An antibody approaching this site has to deal with several kinds of chemistry at once. The surface mixes strands and helices, with greasy leucines and valines lying among charged arginines and glutamates, and with backbone groups available for hydrogen bonds. The problem is to cover the nonpolar parts without burying a polar group that has no partner.

The target is a nucleotidyltransferase domain-containing protein from Myxococcia. Nothing here is measured in a lab: every structure and outcome comes from computational prediction.

Target sequence: MTERQIRKAIAKVLAGFSAELRGVRVVLFGSRARGTARPRSDYDLGLLGSGRLDARLLFDIRDALERLPTLARFDVVDLGRSDEQFRSRVLEHAEVIFHA

Starting antibody variable domains: VH: EVQLQESGPSLVKPSQTLSLTCSVTGDSISFVEWSWIRKFPGNKLEYMGYINTDGSTYYHPSLKSRISITRDTSKNQYYLQLNSVTTEDTATYYCARDVPDYWGQGTSVTVSS VL: DIVLTQSPATLSVTPGDSVSLSCRASQSVSMFLHWYQQKSHESPRLLIKYTSIRLSGIPSRFSGSGSGTDFTLSINSVETEDFGMYFCQQDNSHPYTFGGGTKLEIK

Predicted starting complex, target first:
């Protein structure tokens, strides 16, 4: 799969979690968001809500992404559980890719 | 570099439909949220709505019965349609990306008989 | 609807002054508060997103702070290019709303 195809697949997976993601933004961060990604770079996804998210939700999203027919790797992070310094660094170049 | 450009009529008669196009270069409209925002005379800004990465839309409740935001990913364009306009719809219309972090130059639309 | 009230409506300063622009929300918007600059005949420019995150290319004299309902945009040592309108915007709750703006003008 190309990066364009993978990004579309990510959006489709996230749409399947729309109810659980109400009030939550999903951002793409890291090298993919900065435009410095290599072909083998991870897809780093951050979940940004008003508080901590259910760990089951993160697991279910990660599991759904790992079933995609690609060798790409996915990292899914709850930004509400992250320290302020890390969250600020992530959000500096982040792109909102889904907002239910 | 991401660039957005609004196009459409500068004058529309009351009760007609306002149709605007946003042409995007330097990014794909499939990958982030894309919005329409307008600025009324007197410097009041209104967030009209957006189209999501999956093609779903959000609209301001006061506009919900008359607004449509659509896209054509093959042309890398998205569109505003506002039905049954009145003089109160006279504004500068902007297309915008994400937060928004990129804005078009704006297009002035006057609704007048 | 969440009302964002910006104060003052107009702020007259001399270049070199340090200023603070206030944005108050009618209910909590968490960290989902953004600041824009708009100069005459230009489109808005995003300065600060998510309360305090300065965009790449924005001078370090701009900073944002606050939480919940009370937010501040600070400009340390105003320069002549800084004069114009400043708007806050929340995207915590639909409908997304903007403040009425603060005009920063030369004294």
């Amino acid at each position: 799969m190309t990066e364009r195809q993978i990004r579309k697949a990510i959006a489709k997976v996230l749409a399947g979690f729309s109810a659980e993601l109400r009030g939550v933004r999903v951002v793409l961060f890291g090298s993919r968001a900065r435009g410095t990604a290599r072909p083998r770079s991870d897809y780093d996804l951050g979940l940004l809500g008003s508080g901590r998210l259910d760990a089951r939700l993160l697991f279910d999203i990660r599991d759904a992404l790992e079933r995609l027919p690609t060798l790409a790797r996915f990292d899914v992070v709850d930004l509400g559980r992250s320290d302020e310094q890390f969250r600020s660094r992530v959000l500096e170049h982040a792109e909102v890719i889904f907002h239910a | 570099e991401v660039q957005l450009q609004e196009s459409g009529p500068s004058l529309v008669k009351p009760s007609q439909t306002l149709s605007l196009t946003c042409s995007v270069t330097g990014d794909s409209i499939s990958f982030v949220e894309w919005s329409w925002i307008r600025k009324f005379p007197g410097n009041k800004l209104e967030y009209m709505g957006y189209i999501n990465t999956d093609g779903s839309t959000y609209y301001h409740p006061s506009l919900k019965s008359r607004i449509s935001i659509t896209r054509d990913t093959s042309k890398n364009q998205y569109y505003l349609q506002l039905n049954s306009v009145t003089t109160e719809d006279t504004a500068t219309y902007y297309c915008a990306r994400d937060v928004p972090d990129y804005w078009g130059q704006g297009t002035s639309v006057t609704v007048s008989s | 609807d969440i009302v964002l009230t910006q104060s003052p409506a107009t702020l007259s300063v001399t270049p070199g002054d340090s200023v603070s622009l206030s944005c108050r929300a009618s209910q909590s918007v968490s960290m989902f508060l953004h600041w824009y600059q708009q100069k005459s005949h230009e489109s808005p420019r995003l300065l600060i997103k998510y309360t305090s995150i300065r965009l790449s290319g924005i001078p370090s004299r701009f900073s944002g702070s606050g939480s919940g309902t009370d937010f501040t945009l600070s400009i340390n040592s105003v320069e002549t290019e800084d004069f114009g309108m400043y708007f806050c915007q929340q995207d915590n709750s639909h409908p997304y709303t903007f403040g009425g703006g603060t005009k920063l003008e030369i004294k």

Numbering runs sequentially along each chain. Antibody residues are labelled heavy or light, and each design is compared with the parent, meaning the best design so far.

## Design 1: light Met31→Phe

Light Met31, in CDR-L1, only grazes the target's Leu48, Arg87 and Leu91. Replacing it with phenylalanine is predicted to diminish binding.

The mutant has no reliable binding geometry, so its contacts cannot be read. A ring might seem a good match for two leucines, but methionine can bend around its neighbours, and a rigid aromatic group may not fit the same space.

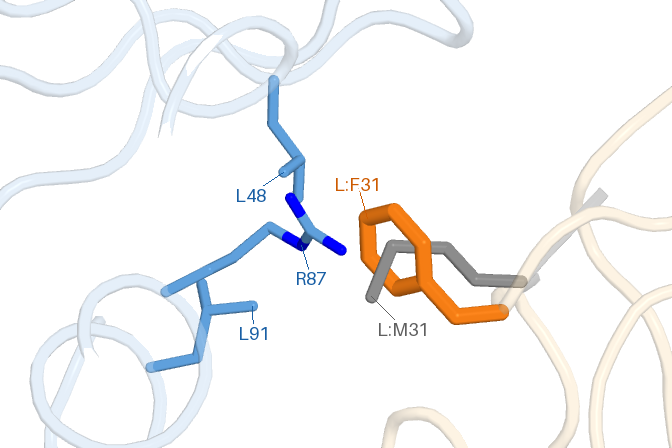
Light Met31→Phe near the target's Leu48, Arg87 and Leu91, with the old side chain in gray, the new one in orange and target residues in blue. Here and below, any dashes link polar atoms that lie close in one sampled model; the discussion ignores those that don't recur across predictions.

## Design 2: heavy Tyr50→Asn

Heavy Tyr50 sits in CDR-H2 and makes glancing contact with the target's His99. With asparagine in its place, the modelled interaction gets weaker.

The prediction no longer settles on a clear complex. So faint a contact hardly explains the loss, though the large ring may also support neighbouring antibody side chains in a way that a short amide cannot.

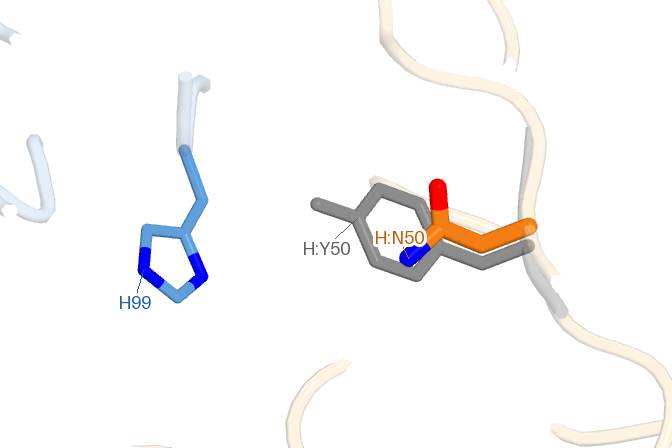
Heavy Tyr50→Asn beside the target's His99.

## Design 3: light Ile53→Phe

Light Ile53, in CDR-L2, rests against a target helix at Ser88, Leu91 and Glu92. On mutation to phenylalanine, predicted affinity decreases sharply.

No dependable arrangement of the two proteins emerges. Both side chains are hydrophobic, which points to shape: compact, branched isoleucine probably fits against the helix where a longer, flat ring does not.

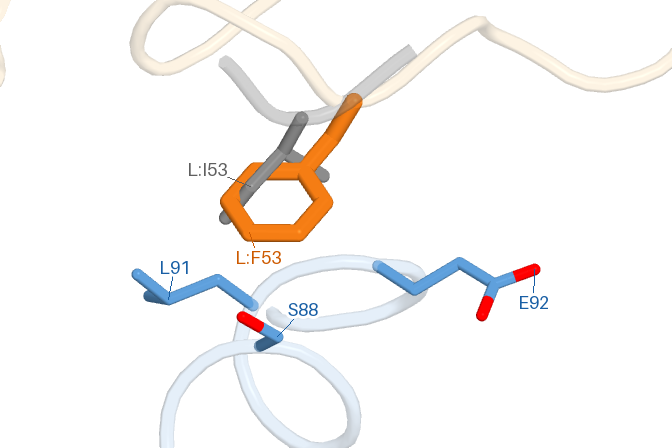
Light Ile53→Phe with the target's Ser88, Leu91 and Glu92.

## Design 4: light Ile53→Trp

The same isoleucine, with its contacts to Ser88, Leu91 and Glu92, now becomes tryptophan. This design ranks far worse than the parent.

Its placement on the target is again uncertain. Two aromatic replacements with the same result suggest that there is little spare room against this helix, so extra nonpolar surface has nowhere useful to go.

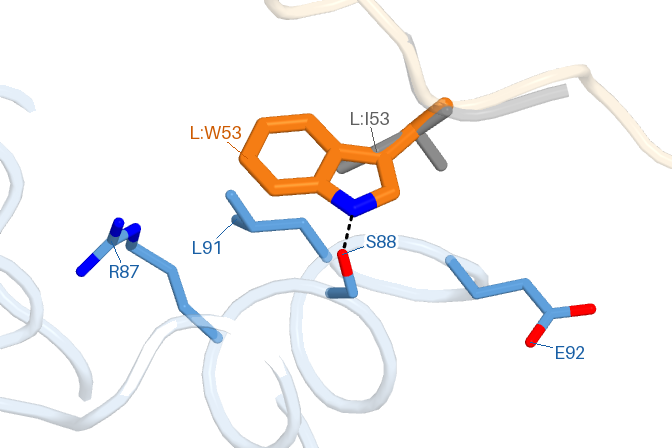
Light Ile53→Trp with the target's Arg87, Ser88, Leu91 and Glu92.

## Design 5: light Lys49→Arg

Light Lys49 is a framework residue just before CDR-L2. It donates hydrogen bonds to the backbone of the target's Leu91 and Glu92, and also lies against Glu92. Arginine here is expected to reduce affinity greatly.

The model cannot place this mutant with confidence, even though the positive charge is preserved. Lysine's small ammonium tip can sit between neighbouring carbonyls at the end of a helix. Arginine's broad, flat guanidinium probably cannot reproduce that geometry.

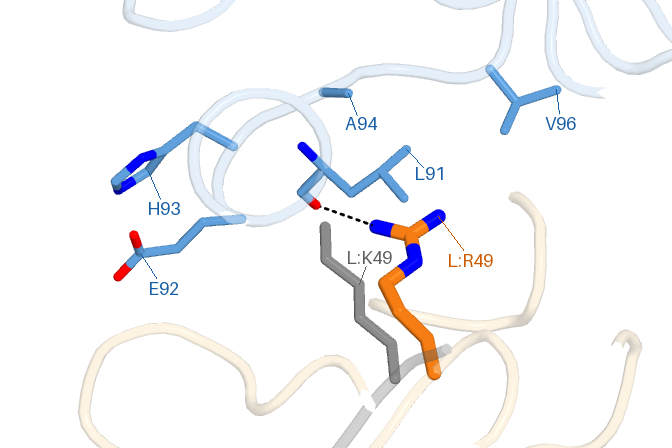
Light Lys49→Arg with the target's Leu91, Glu92, His93, Ala94 and Val96.

## Design 6: light Tyr50→Phe

Light Tyr50, in CDR-L2, lays its ring against the target's Leu48 and Leu91. Phenylalanine removes only the hydroxyl, and the modelled interaction gets much weaker.

No well-defined complex remains. The parent's contacts do not explain this, since they show no hydrogen bond from that hydroxyl to the target. It may help position the loop or contribute to the snug fit, but that is conjecture.

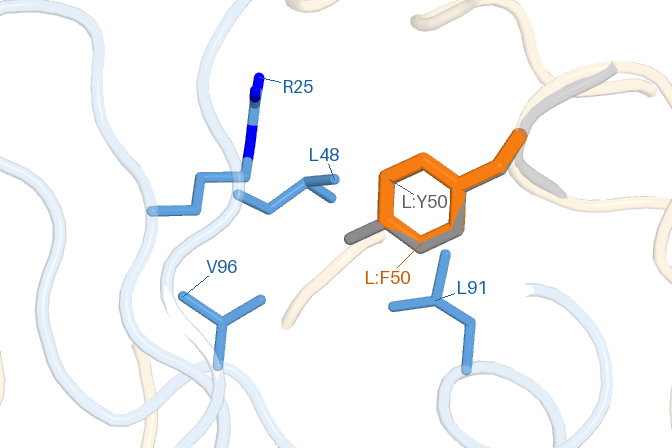
Light Tyr50→Phe, overlaid on the parent's pose, with the target's Arg25, Leu48, Leu91 and Val96.

## Design 7: light Tyr50→Arg

Here arginine replaces the same tyrosine over Leu48 and Leu91. The mutation is predicted to diminish binding severely.

The binding mode is left unresolved. A positive charge is a poor match for two leucines, and the target's Arg25 and Arg87 are close enough that repulsion is plausible. Since phenylalanine fares badly too, the position seems to need tyrosine's particular combination of ring and hydroxyl.

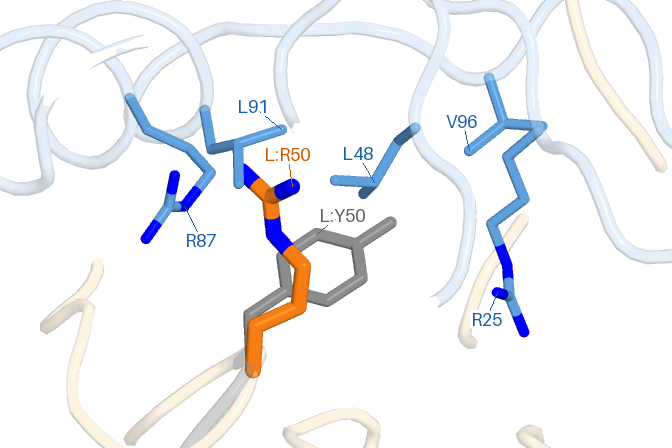
Light Tyr50→Arg, overlaid on the parent's pose, with the target's Arg25, Leu48, Arg87, Leu91 and Val96.

## Design 8: light Phe32→Glu

Light Phe32, in CDR-L1, covers the target's Arg25 and Leu48, both on strands. With glutamate there, predicted affinity decreases steeply.

The calculation finds no convincing way to dock the mutant. Glutamate could in principle pair with Arg25, but light Asp91 already forms a salt bridge with that arginine. The mutation probably gives up useful nonpolar cover while bringing a charge close to Leu48.

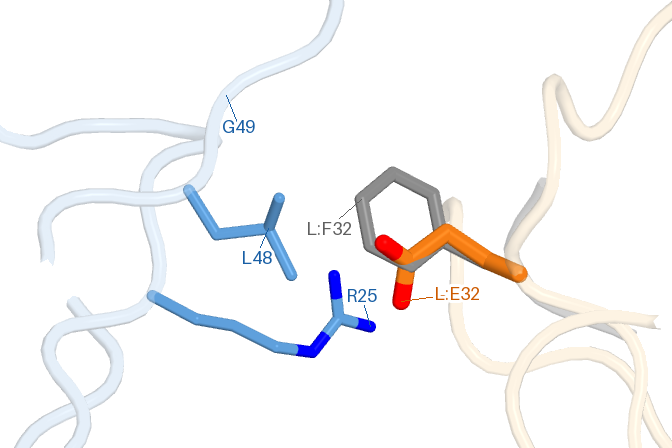
Light Phe32→Glu, overlaid on the parent's pose, with the target's Arg25, Leu48 and Gly49.

## Design 9: heavy Phe31→Val

Heavy Phe31, in CDR-H1, leans on Arg4 and Arg7 in the target's first helix. The valine version ranks far worse.

Its orientation on the target is unreliable. An aromatic ring suits arginines because it can lie along their aliphatic stems or stack with their charged ends. Valine is still hydrophobic, but it likely lacks the reach and flat face to do either.

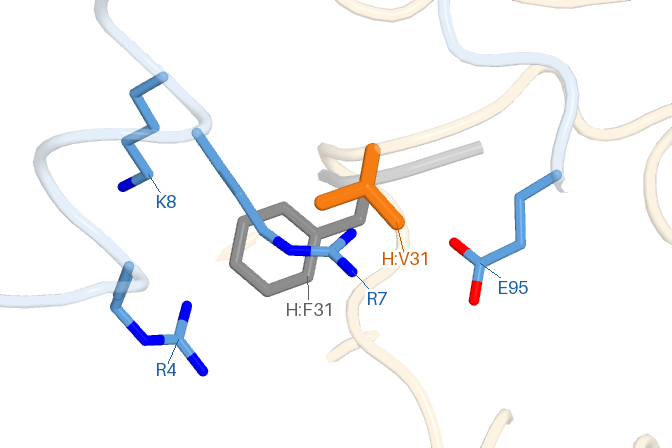
Heavy Phe31→Val, overlaid on the parent's pose, with the target's Arg4, Arg7, Lys8 and Glu95.

## Design 10: heavy Asn52→Ser

Heavy Asn52, in CDR-H2, forms a hydrogen bond with the backbone of the target's His99. Shortening it to serine is expected to reduce affinity by a wide margin.

The predicted complex becomes too uncertain to interpret. Serine can make hydrogen bonds too, but a backbone partner cannot swing over to meet it, and the shorter side chain may simply fall short.

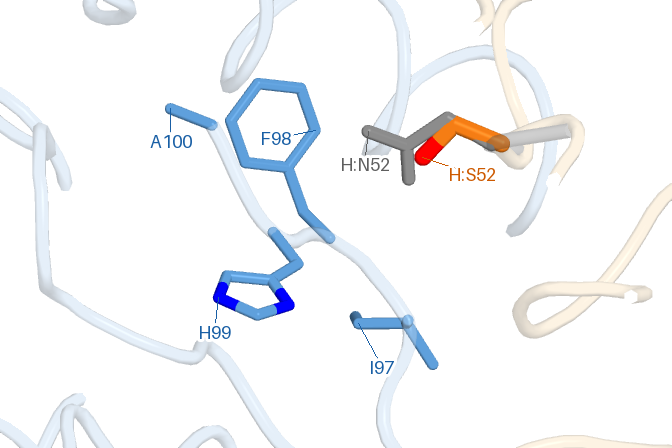
Heavy Asn52→Ser, overlaid on the parent's pose, with the target's Ile97, Phe98, His99 and Ala100.

## Design 11: light Ser56→Gly

Light Ser56 lies in CDR-L2 and has no lasting contact with the target. Changing it to glycine leaves predicted affinity about the same.

Glycine makes no consistent contact either, as might be expected for a position outside the working interface. The parent keeps its serine.

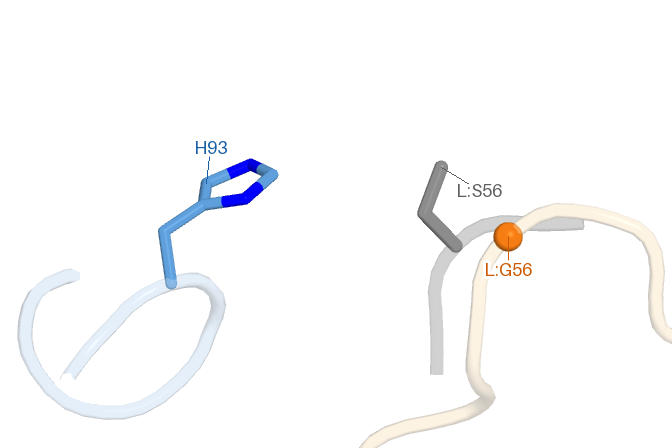
Light Ser56→Gly with the target's His93.

## Design 12: light Phe32→Gly

This mutation removes the whole side chain that covers Arg25 and Leu48. The modelled interaction gets far weaker.

No trustworthy binding mode is found. Glycine adds no charge, so losing the ring appears to be enough to upset this arrangement, probably by leaving a gap over Leu48. Added loop flexibility could also contribute.

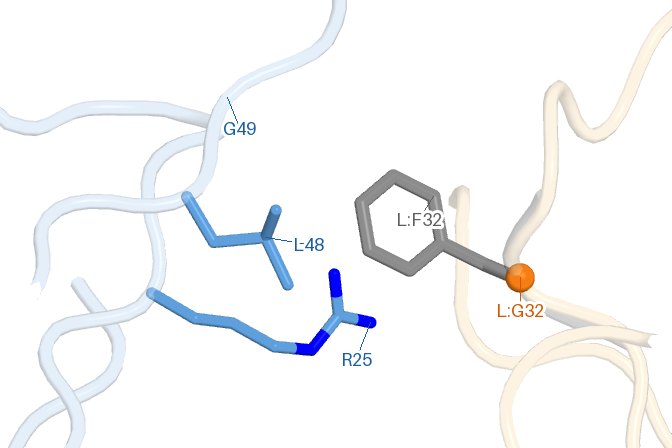
Light Phe32→Gly, overlaid on the parent's pose, with the target's Arg25, Leu48 and Gly49.

## Design 13: light Phe32→Ile

Isoleucine now takes the place of the ring over Arg25 and Leu48. The design ranks about level with the parent.

The antibody, however, binds in a different modelled pose, with light Ile32 against the target's Lys8 and Lys12. The tie therefore does not show that isoleucine can do phenylalanine's job. None of the three replacements clearly preserves the original arrangement, which suggests that it depends on the ring. The parent retains Phe32.

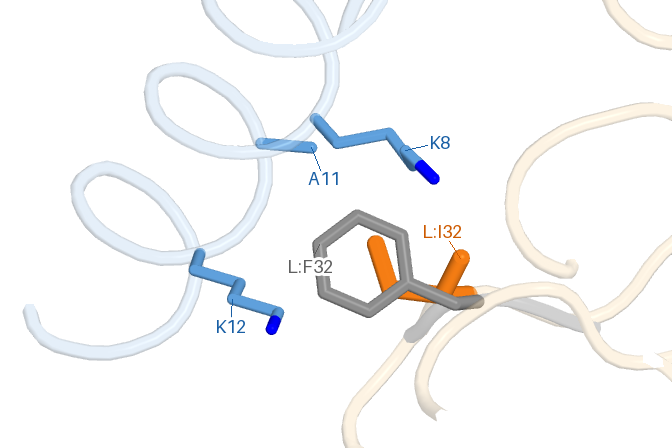
Light Phe32→Ile, with the parent overlaid on the new pose, beside the target's Lys8, Ala11 and Lys12.

## Design 14: heavy Glu33→Leu

Heavy Glu33, in CDR-H1, touches the target's Val96 and His99 and forms a hydrogen bond with the histidine. Leucine in this position is predicted to boost binding substantially, and the design becomes the new parent.

Heavy Leu33 gives up the His99 contacts but stays against Val96, and the backbones of these two residues now share a hydrogen bond. Its neighbours gain as well: heavy Tyr50 makes a hydrogen bond to the His99 backbone, heavy Asn52 meets Phe98, and heavy Asp54 reaches Ala11.

A likely explanation is that burying a carboxylate beside valine costs more than its hydrogen bond repays. Leucine matches that nonpolar surface and may let the heavy chain settle more closely along the strand.

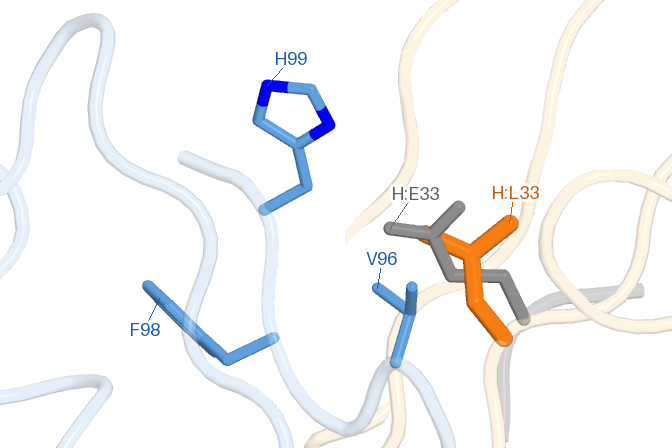
Heavy Glu33→Leu with the target's Val96, Phe98 and His99.

## Design 15: light Tyr96→Ile

Light Tyr96, in CDR-L3, lies against the target's His99 and forms a hydrogen bond with it. When it becomes isoleucine in the parent carrying heavy Leu33, predicted affinity increases, and this mutation is kept too.

Light Ile96 has no persistent contact with the target, so direct interactions do not account for the gain. The smaller side chain may give His99 and the nearby heavy chain more room to fit together. Whether it would help without heavy Leu33 is untested.

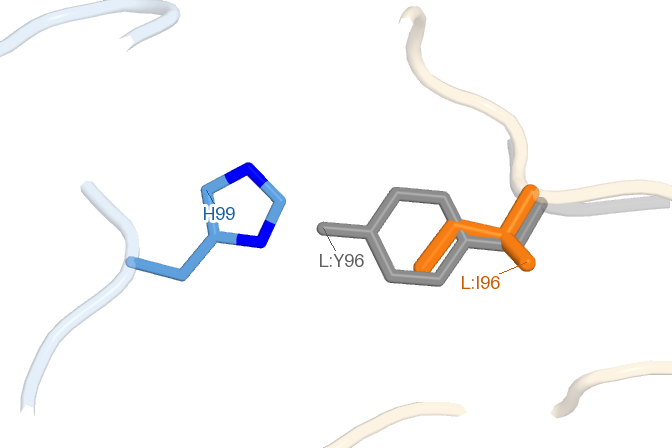
Light Tyr96→Ile near the target's His99.

## What the target asks of a binder

The best design overall combines heavy Glu33→Leu / light Tyr96→Ile. It ranks far better than the starting antibody, and its interface is predicted with confidence.

Final sequences: VH: EVQLQESGPSLVKPSQTLSLTCSVTGDSISFVLWSWIRKFPGNKLEYMGYINTDGSTYYHPSLKSRISITRDTSKNQYYLQLNSVTTEDTATYYCARDVPDYWGQGTSVTVSS VL: DIVLTQSPATLSVTPGDSVSLSCRASQSVSMFLHWYQQKSHESPRLLIKYTSIRLSGIPSRFSGSGSGTDFTLSINSVETEDFGMYFCQQDNSHPITFGGGTKLEIK

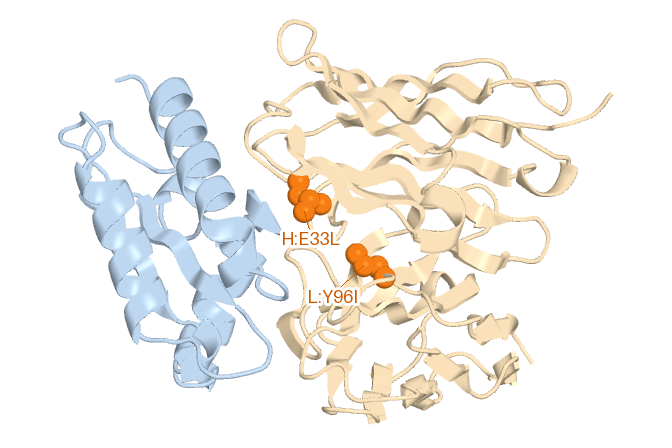
The whole final complex, with the target in pale blue, the antibody in pale orange and the side chains that differ from the start as orange spheres.

The predictions favor a heavy chain that follows the target's strand from Glu95 to His99 and engages its backbone. Heavy Leu33 and Asp98 form hydrogen bonds with the main chain of Val96, heavy Thr53 with that of Ile97, and heavy Tyr50 and Asn52 with that of His99. Heavy Arg97 adds a salt bridge to Glu95. Nonpolar leucine is preferred over glutamate beside Val96, and hydrogen bonds to the His99 side chain appear dispensable. On the first helix, the models favor an aromatic ring at heavy 31 against Arg4 and Arg7, with heavy Ser28 and Ser30 also bonding to Arg4.

On the light chain, they favor phenylalanine at 32 and tyrosine at 50 over Arg25, Leu48 and Leu91, with Asp91 pairing with Arg25. The helix around Leu91 and Glu92 suits a compact isoleucine at light 53 and a lysine at light 49 that reaches its backbone. Flexible methionine is preferred to phenylalanine at light 31, and isoleucine to tyrosine at light 96 when heavy Leu33 is present.

The predictions argue against aromatic bulk on that helix, charges over the leucine patch, and shorter side chains at heavy 31, 50 and 52. Even conservative swaps, such as lysine to arginine at light 49 or tyrosine to phenylalanine at light 50, carry a large predicted cost. What they reward is a close match of shape and polarity, even when that means giving up a side-chain hydrogen bond.